User: The target is a transposase-associated domain-containing protein from Coptis chinensis.

Target sequence: MSQPIPKDWMNEIDRFGIVYKQGVSDFIQFASDKDPTSTTCPCPCNKCRNRKRFPFDIVRKHLILHGIESTYRVWVLHGENPYKDRMVDRDAEENDEVKDSNGESC

Starting minibinder: GSEEEEKEKLYKKLKKRYLRLLKKMLKYLEEKGDELVEKFEEAIEKLENAKNDNEANQKIVAEAFEETDDEDFLEVIEEVQEEEAEEEKKKKGS

Folding the sequences together gives this model.
Amino acid sequence: MSQPIPKDWMNEIDRFGIVYKQGVSDFIQFASDKDPTSTTCPCPCNKCRNRKRFPFDIVRKHLILHGIESTYRVWVLHGENPYKDRMVDRDAEENDEVKDSNGESC
Amino acid sequence: GSEEEEKEKLYKKLKKRYLRLLKKMLKYLEEKGDELVEKFEEAIEKLENAKNDNEANQKIVAEAFEETDDEDFLEVIEEVQEEEAEEEKKKKGS
Repeated sequence: MSQPIPKDWMNEIDRFGIVYKQGVSDFIQFASDKDPTSTTCPCPCNKCRNRKRFPFDIVRKHLILHGIESTYRVWVLHGENPYKDRMVDRDAEENDEVKDSNGESC
Repeated sequence: GSEEEEKEKLYKKLKKRYLRLLKKMLKYLEEKGDELVEKFEEAIEKLENAKNDNEANQKIVAEAFEETDDEDFLEVIEEVQEEEAEEEKKKKGS
């Protein structure tokens, strides 16, 4: 059974609580699974804004301390494929042609 | 209204958690003789005197923890979460 990528934790106001901490851990796991040969990734915290790469442990701390960028809802820089991992295909303009690989809309 | 009262109660509860985080790390830093002791003492004073503004209070906490060891930061968070979970069980187990 396919599960959507849970992102409600990104709206959690308590960044030092269990919900946010688990969400950050899930994000790190997702990014690591999508690129298992890398030990770094872009940091989507409000200070880095995906413009700096850090080891996963540093990114985890940044996300808790500074919060994840609220507008970064499709994690394309961390391997999310909006055509395989999402429930709504608005960016494709209802393209019925099959996209056999990751989308190019990034 | 009722929504404003619930928000105020939530923010006060979160402020207590943030104070717990700072105080637990301060104790650890004091045992190590860490140079960050004064930074955490100052953060605790700021937070104790702070208004009920959750974003501002989290910024105080974030600035304090920024230079701490990553493993120590995560351990302190887990310890506080465990303590709060135990307190909730005692309240419901009455």

Advisor: Every structure and every effect on binding here is computed from a prediction of the interface, not measured.

User: Binder Y18, in helix 1, hydrogen-bonds to target D14 and rests against F16. Following Y18→E, how does the binder compare with the parent sequence?

Advisor: It is predicted to bind worse, so Y18 stays. Glutamate still touches target F16 but loses the bond to D14. It probably covers F16 less well than a ring does, and it brings negative charge near an aspartate.

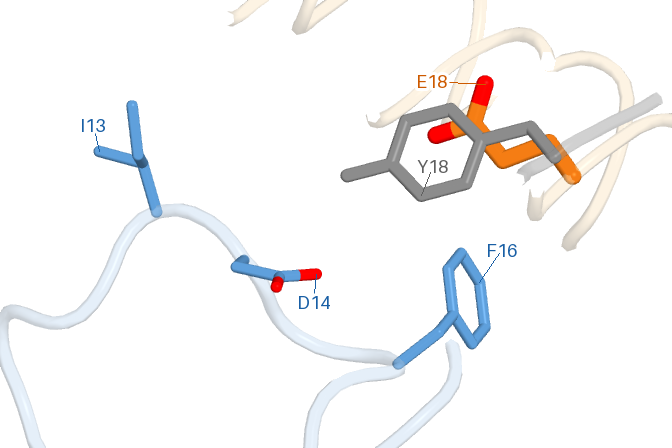
Y18→E beside target I13, D14 and F16, with the old side chain gray, the new one orange and target residues blue. Throughout, dashed lines are the polar contacts of just the one model drawn; a bond that most other predictions lack is treated as absent in the text.

User: Binder loop residue T68 hydrogen-bonds to target K61 through both backbone and side chain. After T68→R, does the binder bind more or less avidly?

Advisor: Less avidly, the prediction suggests, and the mutation is dropped. Only the backbone bond survives. Arginine is probably too bulky here, and its positive charge is a poor match for lysine.

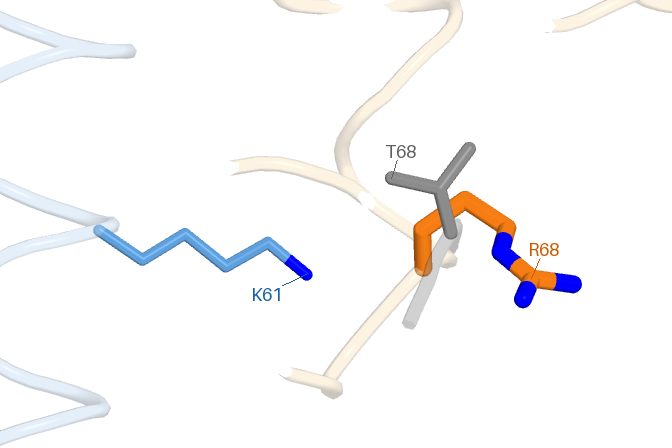
T68→R with target K61.

User: Binder A62, in helix 3, lies against target L65. Is A62→I predicted to strengthen or weaken binding?

Advisor: To weaken it greatly, so alanine remains. Isoleucine still meets target L65, but binder Y18 loses its bond to target D14, and binder Q58 loses contacts with target F16 and the R15 backbone. The larger side chain may wedge the helix out of position.

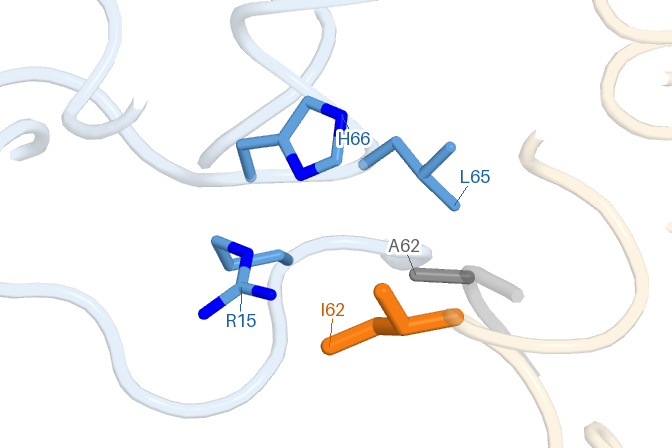
A62→I near target R15, L65 and H66.

User: Binder L74, in helix 4, touches target R60. Give a verdict on L74→M: tighter, looser or the same?

Advisor: Tighter, as modelled, and this variant becomes the parent sequence. Methionine keeps target R60 and also reaches K21 and I64. Elsewhere, binder I77 meets target F16, and binder Q81 bonds to target K21. A longer, flexible nonpolar chain seems to fill this space better.

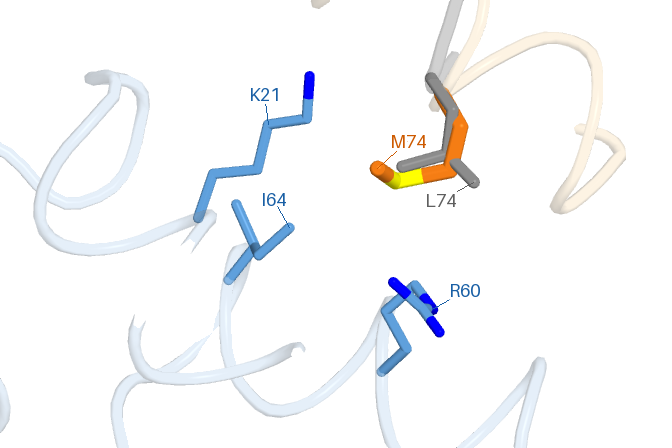
L74→M among target K21, R60 and I64.

User: Binder I77, also in helix 4, now contacts target F16. Weaker or stronger with I77→D?

Advisor: Weaker, by prediction, so I77 is kept. Aspartate forms a salt bridge with target K21 but gives up F16, and the bridge from binder E55 to target R15 disappears. The new ion pair probably cannot repay the cost of putting a charge beside a hydrophobic patch.

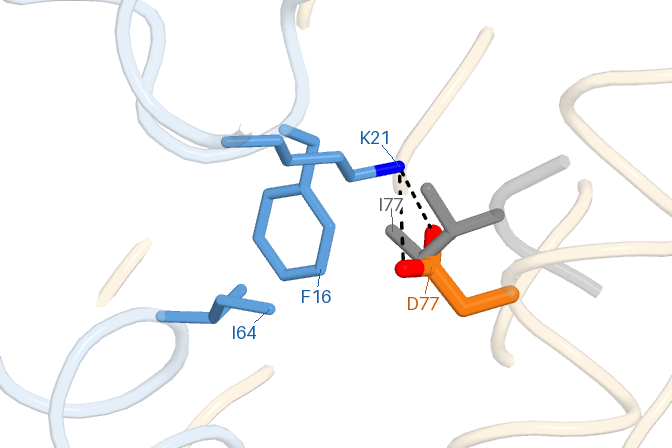
I77→D near target F16, K21 and I64.

User: Binder F73, in helix 4, nestles among target F16, K61, I64 and L65. Is F73→V a good or bad idea for binding?

Advisor: Neither, really. Predicted binding holds steady, and the parent sequence is unchanged. Valine retains only target K61, a surprisingly large retreat for so little effect. New contacts may compensate, including a salt bridge from binder D70 to target R60.

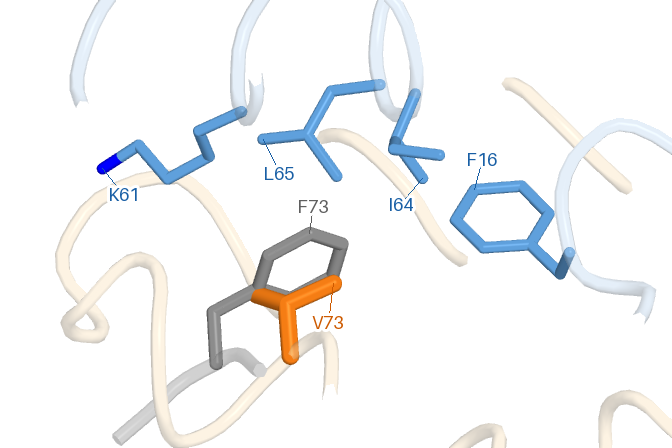
F73→V with target F16, K61, I64 and L65.

User: Binder D70, at the start of helix 4, lies against target K61 and forms a salt bridge with it. How does D70→P compare with the parent sequence?

Advisor: It is predicted to bind better and becomes the new parent sequence, carrying M74 along. Proline contacts target D57, I58 and K61, while binder I77 reaches target I64. Proline often suits a helix's first turn, and it removes a negative charge near target D57. These benefits apparently outweigh losing the bridge and polar links to target I13, D14 and R15.

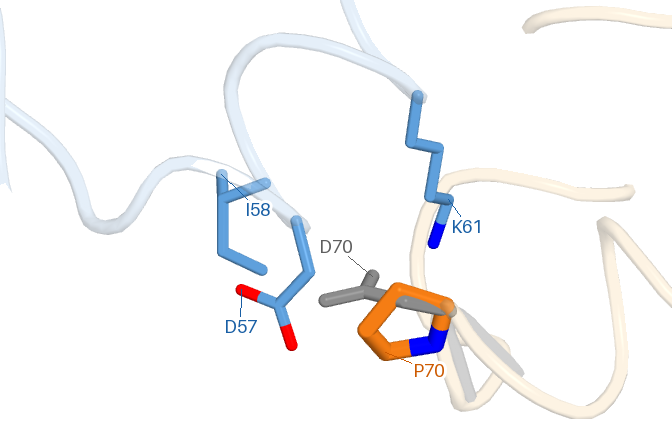
D70→P beside target D57, I58 and K61.

User: Back to binder A62, against target L65. Is binding more or less avid after A62→T?

Advisor: Apparently neither; modelled binding looks unchanged, and alanine stays. Threonine keeps the contact with target L65 and adds a hydrogen bond to its backbone. The site seems to have room for threonine, though not for the larger isoleucine.

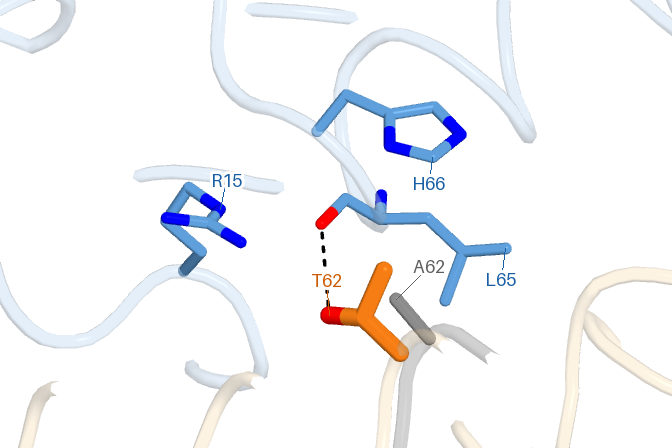
A62→T near target R15, L65 and H66.

User: Binder E66, in helix 3, forms a salt bridge with target K47, a hydrogen bond with H66 and a backbone bond with K61. Would E66→K strengthen or weaken binding?

Advisor: Neither; predicted binding stays about the same, and E66 is retained. Lysine keeps only the backbone bond to target K61. Since even a charge reversal is tolerated, the side-chain links probably contribute little.

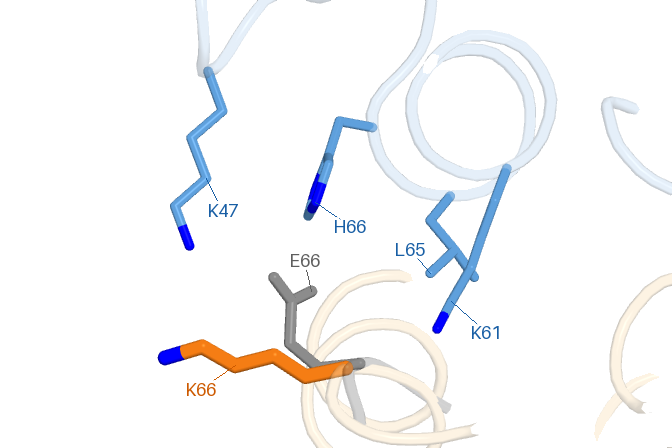
E66→K with target K47, K61, L65 and H66.

User: Binder loop residue E67 only grazes target K61. What is the verdict on E67→V?

Advisor: The same predicted binding, so it is not adopted. Valine is just as peripheral to target K61. Binder T68 loses its side-chain bond to that lysine, and binder E78 its bridge to target K21, suggesting that neither link is essential.

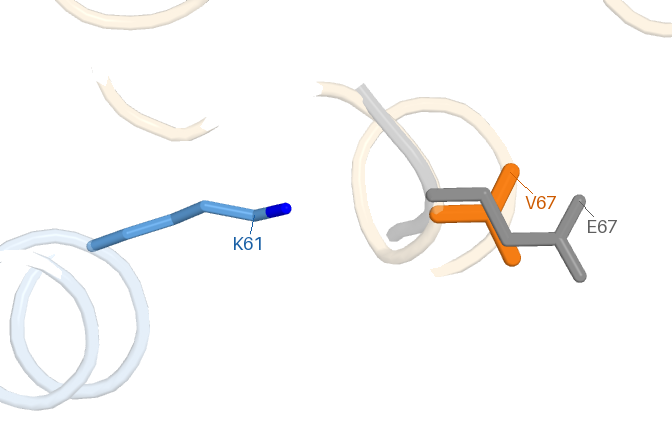
E67→V near target K61.

User: Binder L21, in helix 1, leans on target F16. Weaker or stronger with L21→I?

Advisor: Neither, according to the prediction, and leucine stays. Isoleucine also meets target F16, presumably offering a similar amount of nonpolar surface.

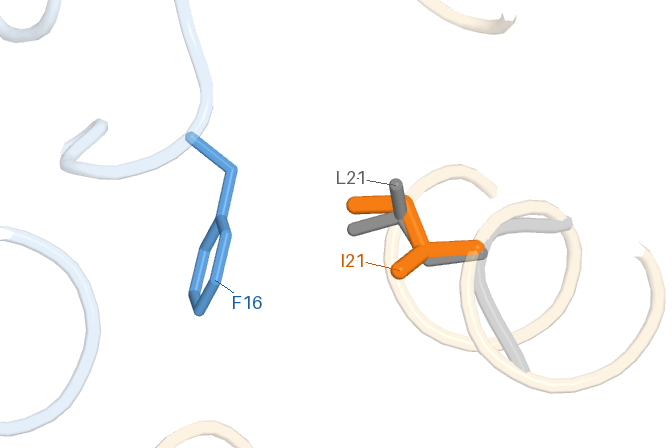
L21→I beside target F16.

User: Binder T68 still holds target K61 through backbone and side chain. Good idea or bad idea: T68→F?

Advisor: Bad idea; predicted binding drops sharply, and threonine remains. Phenylalanine keeps just the backbone bond, and binder F65 loses its own backbone bond to target K61. Both bulky replacements fare badly, whereas losing the T68 side-chain bond was tolerated in E67→V, so crowding of the loop is a plausible cause.

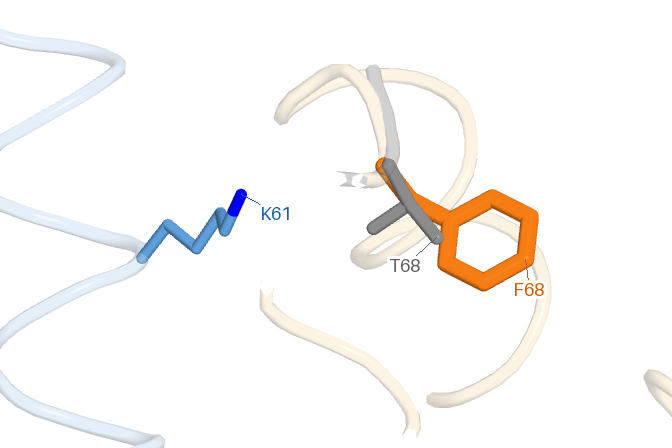
T68→F with target K61.

User: Binder F73 sits among target F16, K61, I64 and L65. Following F73→D, how does binding compare with the parent sequence?

Advisor: It is predicted to be far worse, so F73 is kept. Aspartate touches and ion-pairs with target K61 but abandons the hydrophobic residues, and binder V61 loses target F16. Valine gave up the same direct contacts without a penalty, so the likely problem is burying a charge.

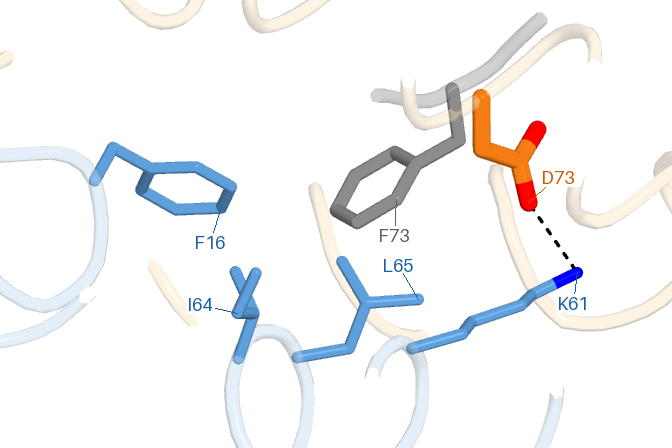
F73→D among target F16, K61, I64 and L65.

User: Binder E66 links to target K47 and H66, and through its backbone to K61. More or less avid after E66→A?

Advisor: Neither, it seems from the prediction, and the parent sequence stands. Alanine preserves only the backbone bond to target K61. As with lysine, the glutamate side chain looks dispensable.

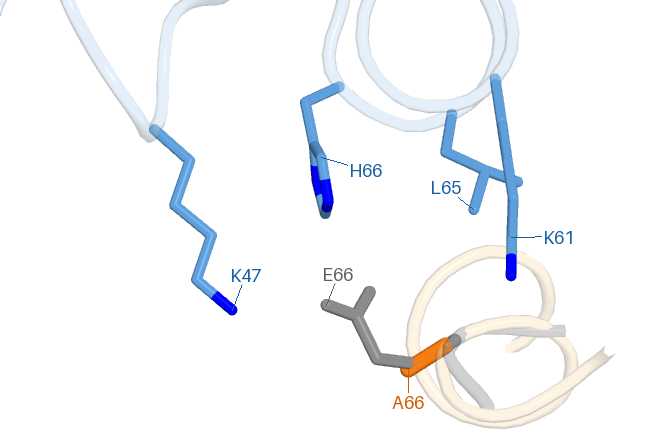
E66→A with target K47, K61, L65 and H66.

User: Binder E78, in helix 4, forms a salt bridge with target K21. Is E78→D predicted to strengthen or weaken binding?

Advisor: Neither; it comes out about level, and E78 stays. Aspartate maintains the bridge, probably because the target's flexible lysine can adjust to a shorter partner.

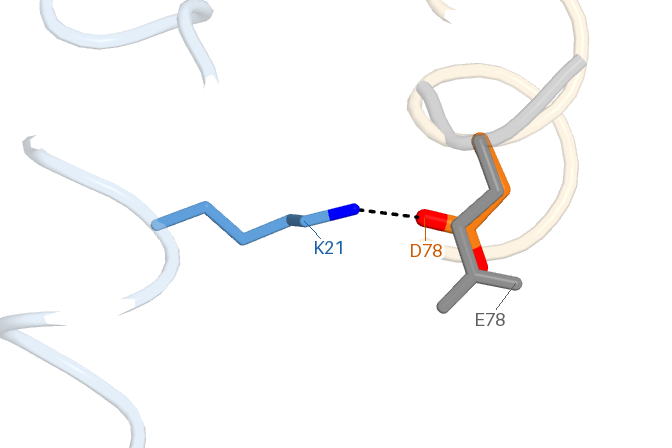
E78→D beside target K21.

User: Returning to binder L21 and its contact with target F16, is L21→F tighter, looser or the same?

Advisor: Looser, as computed, so it is set aside. The ring still touches target F16, but binder P70 and I77 lose target I58 and I64, respectively. Those losses also occur in the neutral A62→T variant, so they do not explain the result. A rigid, bulky ring may simply fit poorly.

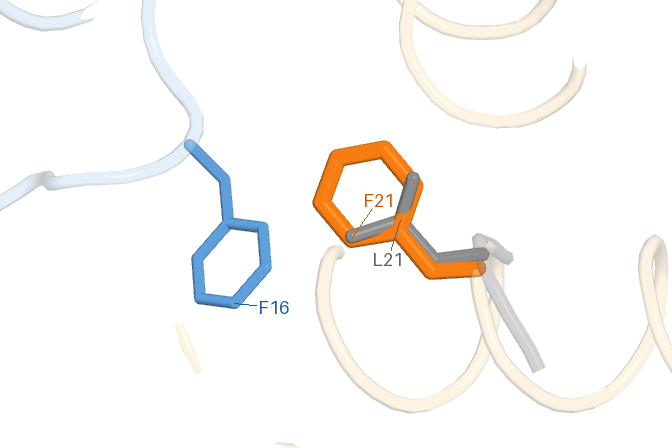
L21→F beside target F16.

User: Binder F65, in helix 3, contacts target L65, and its backbone hydrogen-bonds to target K61. Weaker or stronger with F65→P?

Advisor: Much weaker in the prediction, so F65 remains. Proline still touches target L65, but the backbone bond goes, as do the binder T68 side-chain bond to target K61 and the binder F73 contact with target F16. Proline this far into a helix probably distorts the turn that cradles the target's lysine.

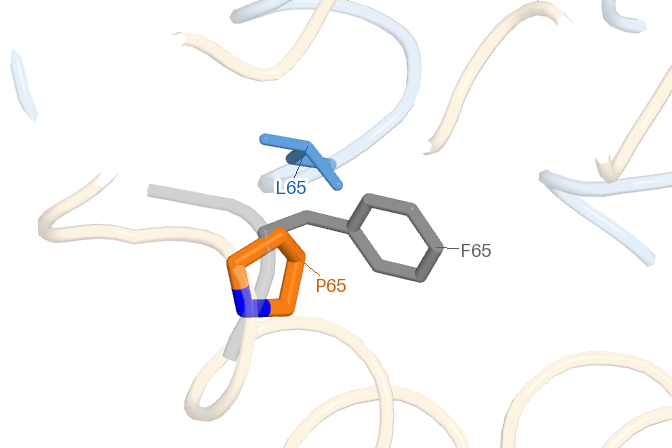
F65→P next to target L65.

User: Binder L21 still rests against target F16. Is L21→K a good or bad idea?

Advisor: Neither; predicted affinity holds steady, and leucine is retained. The new lysine also contacts target F16, probably using its hydrocarbon stem while the charged tip points toward water. Of the side chains tried here, the aliphatic ones are tolerated and the aromatic one is not.

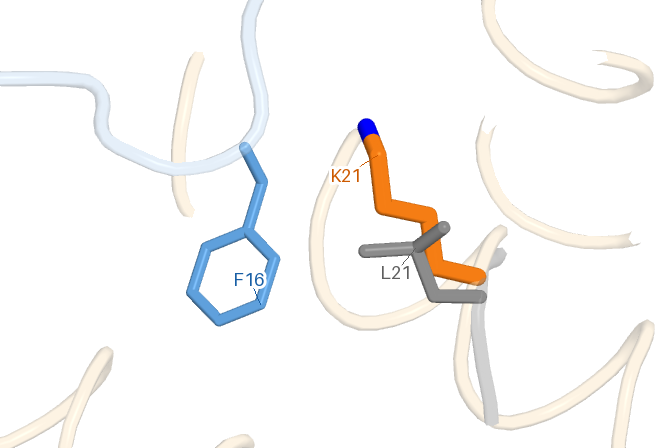
L21→K beside target F16.

User: Binder Q81, in helix 4, touches target I18 and K21, and hydrogen-bonds to K21 and the F16 backbone. How does Q81→I compare with the parent sequence?

Advisor: It is predicted to bind comparably, so Q81 stays. Isoleucine gives up the hydrogen bonds and lies against target G17 and I18. Nonpolar contact may roughly replace the lost polar links.

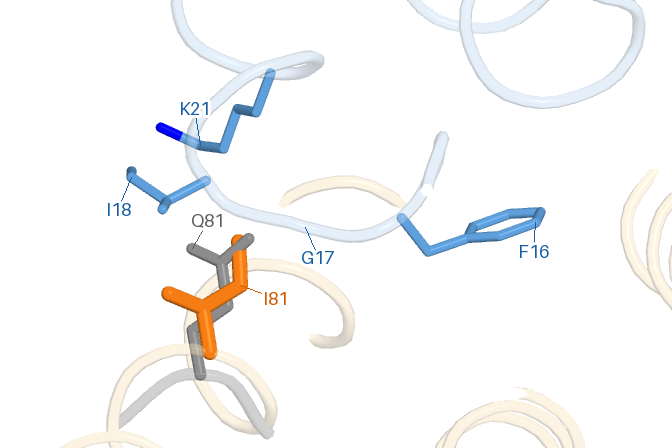
Q81→I near target F16, G17, I18 and K21.

User: Which design comes out best overall?

Advisor: The D70→P/L74→M variant, which has a confidently modelled interface and is predicted to bind better than the starting design.

Final sequence: GSEEEEKEKLYKKLKKRYLRLLKKMLKYLEEKGDELVEKFEEAIEKLENAKNDNEANQKIVAEAFEETDPEDFMEVIEEVQEEEAEEEKKKKGS

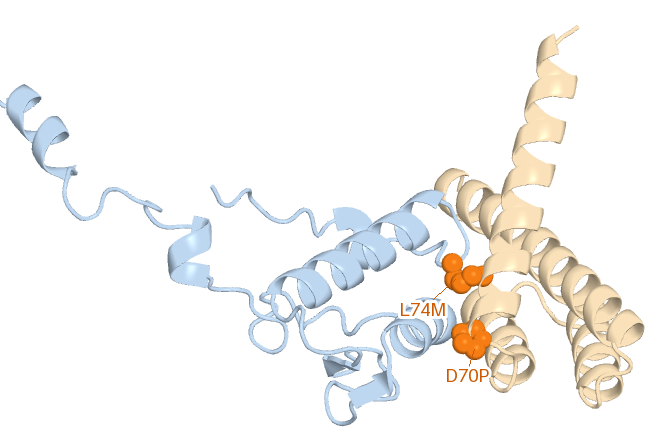
The whole final complex, with the target pale blue, the binder pale orange and the side chains changed from the start as orange spheres.

User: What does this target want from a binder?

Advisor: The predictions favor nonpolar coverage of target F16, I64 and L65. Binder Y18, L21 and V61 surround target F16, while binder F73 and I77 cover the adjoining hydrophobic surface. Aspartate at binder 73 or 77 is disfavored even though it gains a salt bridge, as is glutamate at 18, although valine can stand in at 73. The predicted gains come from helix 4, with flexible methionine at binder 74 reaching target K21, R60 and I64, and proline at binder 70 meeting target D57, I58 and K61.

They also favor an undisturbed turn around target K61, held by the backbones of binder 65, 66 and 68. That means keeping small threonine at binder 68 and avoiding proline at 65. Binder 62 does best with a small side chain, and binder 21 with an aliphatic one. Binder 66, 67, 78 and 81 tolerate the replacements tried, so their side-chain polar links appear to matter less than a close, uncrowded fit over the hydrophobic patch.